# Recognition of an FeS cluster biogenesis protein by a helical minibinder

A phenylalanine on a β-strand lay at the centre of the site, with hydrophobic side chains close by and charged ones around the rim. It belonged to the target, an FeS cluster biogenesis domain-containing protein from Alphaproteobacteria. All structures and binding effects described here were inferred by computation, not observed.

Target sequence: MNASTVTLSPSAAARISAIAERQAKPAILRLSVEGGGCSGFQYKFDLADAPETDDIVTETDGVRLVIDPVSIDLLGGAVVEYVESLGGSAFRVSNPNAASGCGCGASFSV

Starting 68-residue minibinder: LFYRFERLVMRGEVERAKRFFIRHFDRDADRVFLQFSAFAQNHEGDPRVRRNAEEMLRFMDAYLAARQ

Predicted starting complex, target first:
């Protein structure tokens, strides 16, 4: 329950580990928040080769989650999950700081 | 190229998006799936895009599972 931390769930870590192995890359997930949509922010996922200098790094089951300092301010307390649902399997950010929805449906706001 | 893929999904051309995915992203399928997960969440407030994105996610999940 550290509000300044973002957590990678065990299910998400397992999936990232499998992806990294298939891609012959380090098991490092980058999560960032960019400006976008109407008046809010958008999540971005990518695989990273290494943490950047001021990244916040957490680790779950050998998998690292890296987040830049600006993004962490918007993501504190969030969890990256791998969700299997009726809409298919996907990575998802559970962000307690987010309120969804500008009218276009393309962003979140804080 | 990812923008073109996203726009197909947003316009509801999901069958075309599936063919585009196979044709252009086969070697990057895992990475594109990861990136598209964020796109789908970012658009969850739009019912039409949400439905299209969910169909595309199911396709990718099955595609990736078949390759294992």
């Amino acid at each position: 329950m550290n509000a300044s931390t973002v957590t990678l769930s065990p299910s998400a870590a397992a999936r990232i580990s499998a992806i990294a192995e298939r891609q012959a890359k380090p098991a490092i997930l980058r999560l960032s928040v960019e400006g976008g949509g109407c008046s809010g922010f958008q999540y971005k996922f990518d695989l990273a080769d290494a943490p950047e200098t001021d990244d916040i790094v957490t680790e779950t089951d050998g998998v690292r989650l890296v987040i830049d300092p600006v993004s962490i301010d918007l993501l504190g307390g969030a969890v990256v999950e791998y969700v299997e649902s009726l809409g298919g399997s996907a990575f998802r950010v559970s962000n307690p700081n987010a309120a969804s929805g500008c009218g276009c449906g393309a962003s979140f706001s804080v | 190229l990812f923008y073109r893929f996203e726009r197909l999904v947003m316009r509801g051309e999901v069958e075309r998006a599936k063919r585009f995915f196979i044709r252009h992203f086969d070697r990057d399928a895992d990475r594109v799936f990861l990136q598209f997960s964020a796109f789908a969440q970012n658009h969850e407030g739009d019912p039409r895009v949400r439905r299209n994105a969910e169909e595309m996610l199911r396709f990718m999940d099955a595609y990736l599972a078949a390759r294992q």

That phenylalanine, target F45, met L34, S37 and A38 on the binder's third helix, while the fourth helix rested against target residues G87, S89 and A90. Each round mutated the running best, initially the starting design.

## The central pocket and its flanks

Round 1 combined D to Q at position 30, L to Q at position 34 and H to Y at position 43, a large predicted loss for binding. The variant could not be placed reliably on the target. Binder L34 had filled a pocket formed by target I16, L29, F45, D46, L47 and F91, and binder D30 had made a salt bridge with target R22. Burying a polar amide was plausibly costly, although no mutation was tested alone.

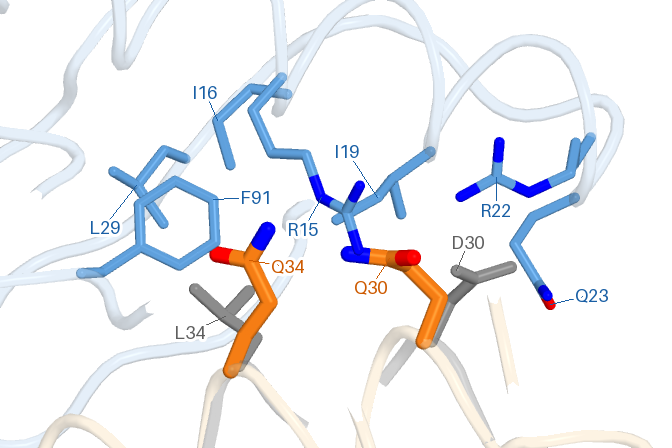
L to Q at position 34 and D to Q at position 30, laid onto the earlier pose near target I19, R22 and F91, with old side chains gray, new ones orange and target residues blue. Each close-up shows one of several predicted models, with close polar atoms joined by dashes; the description keeps to bonds found in a majority of the models.

Round 2 paired H to Y at position 43 with R to K at position 58. In silico, affinity declined steeply relative to the running best. The tyrosine only grazed the target loop around G105, as histidine had, and the lysine still met target G87. Binder S37 lost its packing against target F45 and A90, but the contacts hardly explained so large a decline.

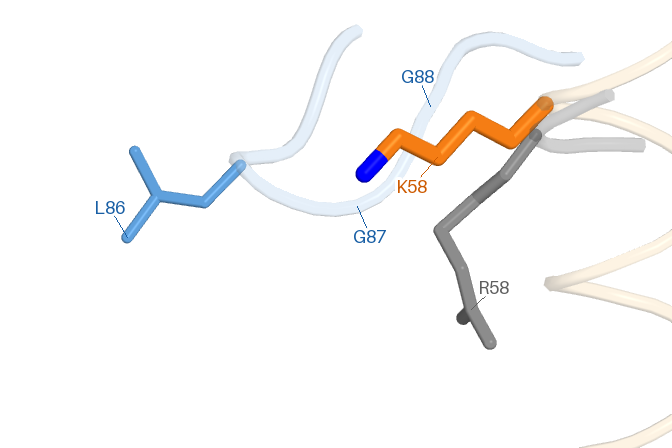
R to K at position 58, beside target L86, G87 and G88.

With L to W at position 34 and L to F at position 64 in round 3, predicted binding weakened. The tryptophan reached target I19 but gave up I16 and L29, and binder S37 slipped off target F45, suggesting that the bulky ring fitted the pocket poorly. Either side chain at position 64 merely brushed target R15.

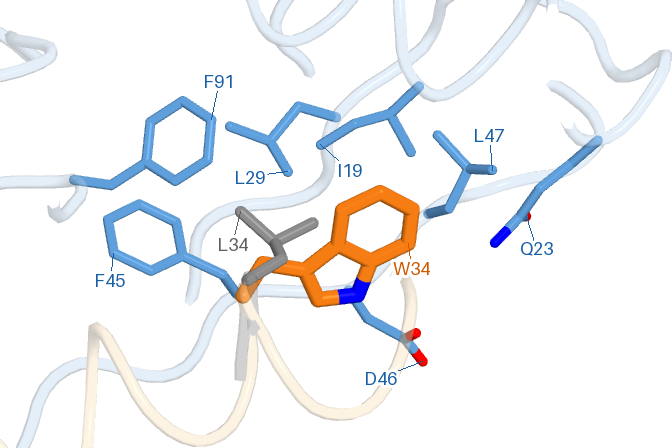
L to W at position 34, among target I19, F45, L47 and F91.

Round 4 brought F to L at position 33, Q to K at position 41 and R to M at position 58, a heavy loss for modelled binding. Binder F33 had packed against target Y82, S89 and F91, whereas leucine made only glancing contacts. The lysine kept a hydrogen bond to the backbone of target V93 but left R92, possibly through charge repulsion. The methionine lay against target G87 and G88.

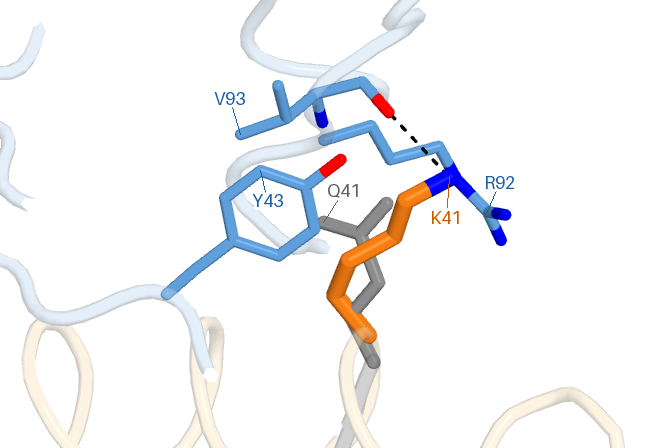
Q to K at position 41, with target Y43, R92 and V93.

Round 5 introduced L to K at position 34, H to Q at position 43 and D to I at position 46. Computed affinity fell far below that of the running best, and no dependable pose emerged. Binder positions 43 and 46 had scarcely touched the target, so a charge in the hydrophobic pocket was the likeliest cause.

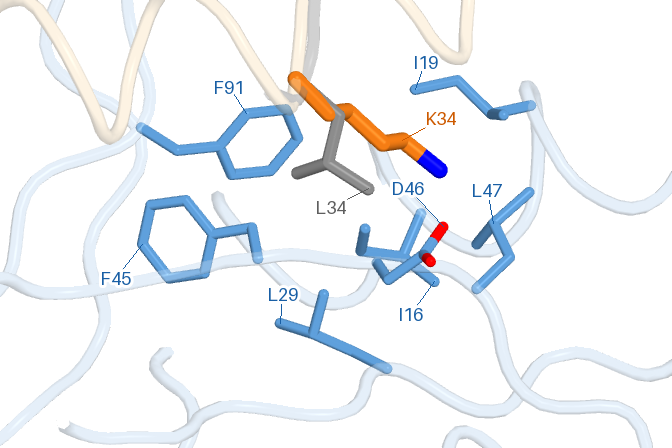
L to K at position 34, laid onto the earlier pose among target I16, L29, F45 and F91.

## The strand edges and the helical rim

With Q to W at position 41 and Q to S at position 68 in round 6, predicted binding held steady, and the starting design was kept. Tryptophan, like glutamine a hydrogen-bond donor, preserved the bond to the target's V93 backbone and the packing against Y43 and R92, although binder E44 lost its salt bridge. Position 68 stayed at the fringe of target R22.

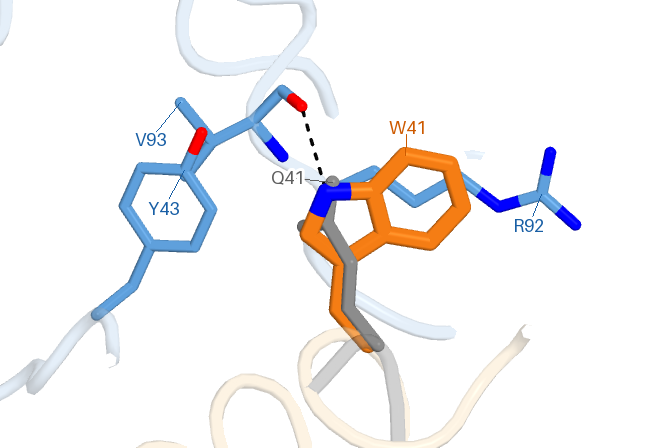
Q to W at position 41, beside target Y43, R92 and V93.

In round 7, D to I at position 30 with N to F at position 42 was a predicted loss for binding. The isoleucine traded polar bonds to target R22 and Q23 for packing against A20 and L47. The phenylalanine lacked asparagine's hydrogen bond to the target's Y43 backbone, and the whole pose shifted. Added hydrophobic contact apparently did not repay the lost polar bonds.

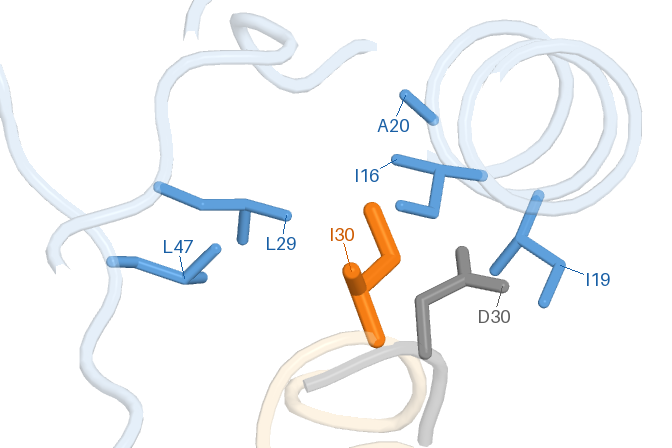
D to I at position 30, with the old binder laid onto the new pose near target I19, A20 and L47.

Round 8 tried L to I at position 34, N to L at position 42 and L to H at position 57. In silico, affinity declined. The isoleucine missed target I16 and L29, while the histidine gained a hydrogen bond to the target's S89 backbone. Binder L42 lost the asparagine's hydrogen bonds, a second hint that they mattered.

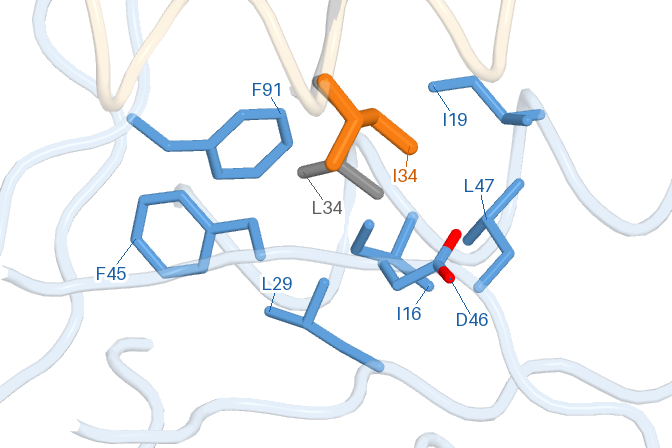
L to I at position 34, among target I16, L29, F45 and F91.

With D to E at position 30, R to E at position 31 and L to V at position 34 in round 9, predicted binding improved, and all three were carried forward. Binder E30 kept the salt bridge to target R22, and the smaller valine still met target F45, L47 and F91. Position 31 gave up a salt bridge with target D46 but now rested on L47 and no longer held a positive charge near target K25. That relief may have contributed.

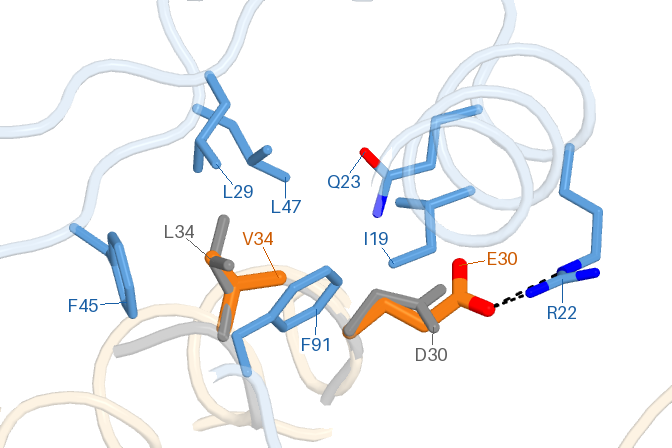
L to V at position 34 and D to E at position 30, with target I19, R22, F45 and F91.

## The glycine-rich loops and the strand face

In round 10, G to Q at position 45 with R to M at position 58 was predicted to be binding-neutral, and neither was retained. The glutamine only skimmed target G101. Methionine lay against target G87 as arginine had, suggesting that this contact needed no charge.

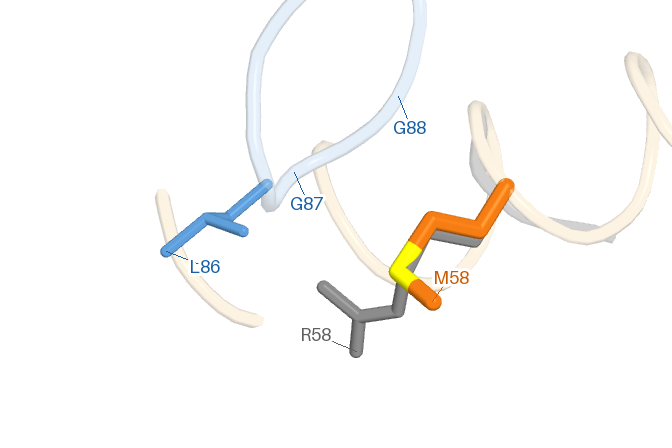
R to M at position 58, beside target L86, G87 and G88.

Round 11 combined A to V at position 38, Q to N at position 41 and L to I at position 57. Computed affinity dropped sharply, and the binder's placement became uncertain. The alanine had nestled against target Y43, K44 and F45, and the leucine against target A90. Valine may have crowded the strand, or the shorter asparagine may have failed to reach target V93.

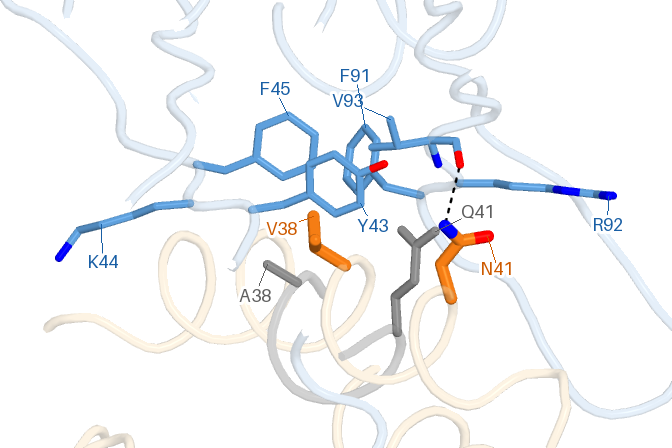
Q to N at position 41 and A to V at position 38, with target Y43, F45 and V93.

With E to L at position 31 and V to L at position 34 in round 12, modelled binding held steady, leaving the running best unchanged. Binder L31 met target L47 as glutamate had. Binder L34 regained target I16, L29 and D46, yet the fuller pocket brought no evident net benefit.

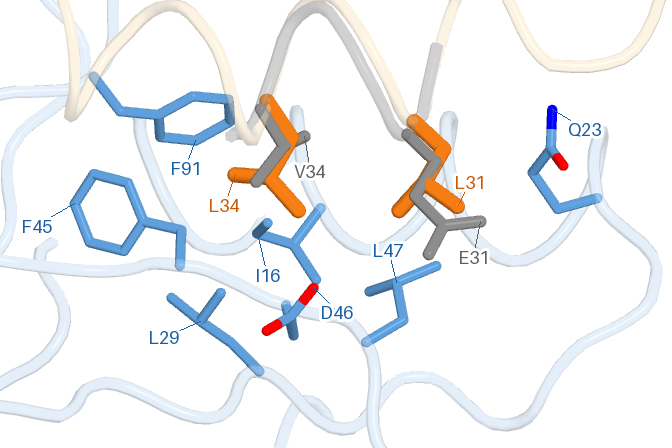
V to L at position 34 and E to L at position 31, near target I16, L29, F45 and L47.

In round 13, L to G at position 1 with G to R at position 45 was a predicted gain for binding, and both were kept. Position 1 had no stable target contact before or after. Binder R45 reached from its loop to hydrogen-bond with the backbone of target A106 and S107, where glycine had offered nothing, making it the more plausible contributor.

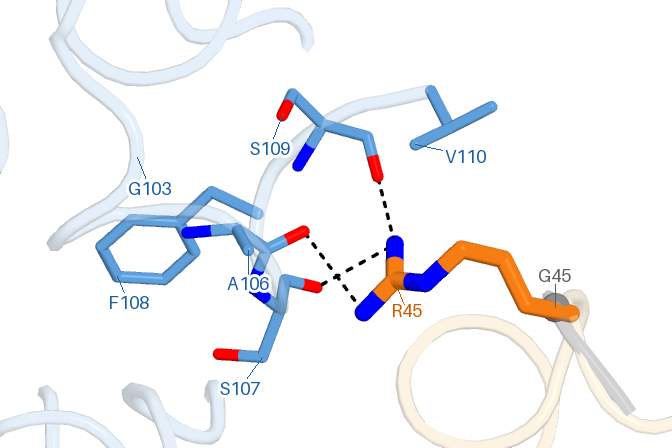
G to R at position 45, with target A106, S107 and F108.

## Along the binder's third helix

Round 14 paired E to R at position 30 with L to F at position 64. In silico, affinity improved over the running best, which this variant replaced. The salt bridge was lost, but the long arginine packed along target I19, R22 and Q23. Binder F33 gained target I19 and A90, binder V34 left target L47, and binder F64 only brushed target R15. Broader packing perhaps outweighed the like charge beside target R22.

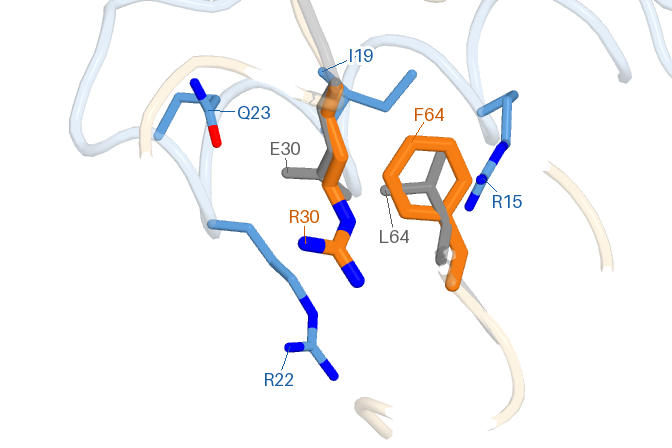
E to R at position 30 and L to F at position 64, beside target R15, I19, R22 and Q23.

With E to L at position 31 and V to L at position 34 repeated in round 15, predicted binding again stayed level, and neither was adopted. Binder L34 filled more of the pocket, but position 31 lost a salt bridge it had by then formed with target K25. The effects may have cancelled.

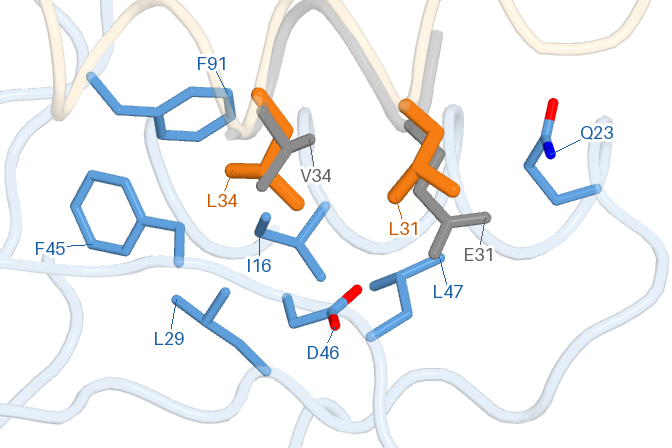
V to L at position 34 and E to L at position 31, among target L29, F45, L47 and F91.

In round 16, Q to M at position 41 with R to W at position 67 was a loss for computed binding. Methionine kept the glutamine's packing and added target F45, but could not donate the hydrogen bond to target V93. Position 67 also lost a backbone hydrogen bond to target R22, so either mutation could have been responsible.

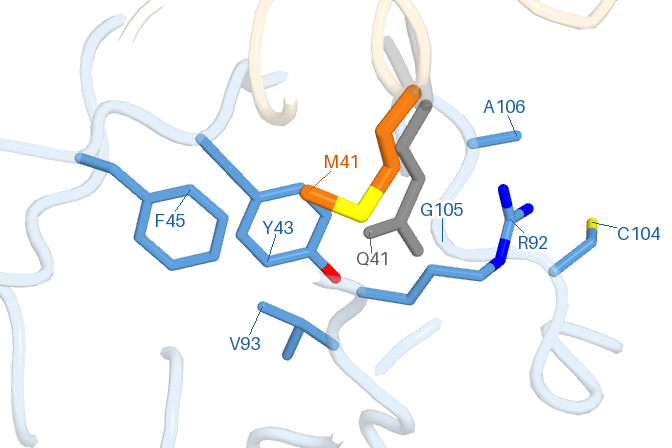
Q to M at position 41, with target Y43, F45, R92 and V93.

## The whole interface

The overall best was the round 14 design, which also carried the mutations of rounds 9 and 13. It had a confidently modelled interface and was predicted to bind far better than the start.

Final sequence: GFYRFERLVMRGEVERAKRFFIRHFDRDAREVFVQFSAFAQNHERDPRVRRNAEEMLRFMDAYFAARQ

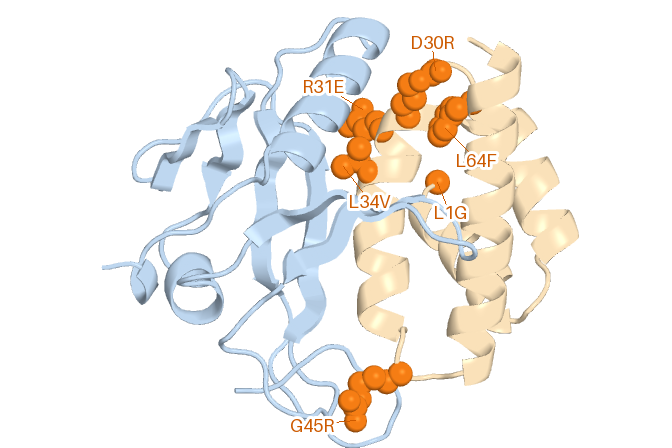
The final complex, with the target pale blue, the binder pale orange and side chains that differ from the start as orange spheres.

Because mutations always came in groups, preferences at single positions remained inferences. The predictions favored a binder helix presenting aromatic F33, valine or leucine at position 34, and small S37 and A38 to the patch around target F45 and F91. They also favored hydrogen bonds to the target backbone, from binder N42 and an uncharged donor, glutamine or tryptophan, at position 41. At the rim, the best design placed R30 along the target helix, E31 by target K25 and R45 against target G105, though R45's earlier hydrogen bonds did not persist.

The choices to avoid, as far as the predictions showed, were polar, charged or very bulky residues at position 34, a smaller side chain at 33, a larger one at 38, and hydrophobic replacements that erased the hydrogen bonds at 41 or 42.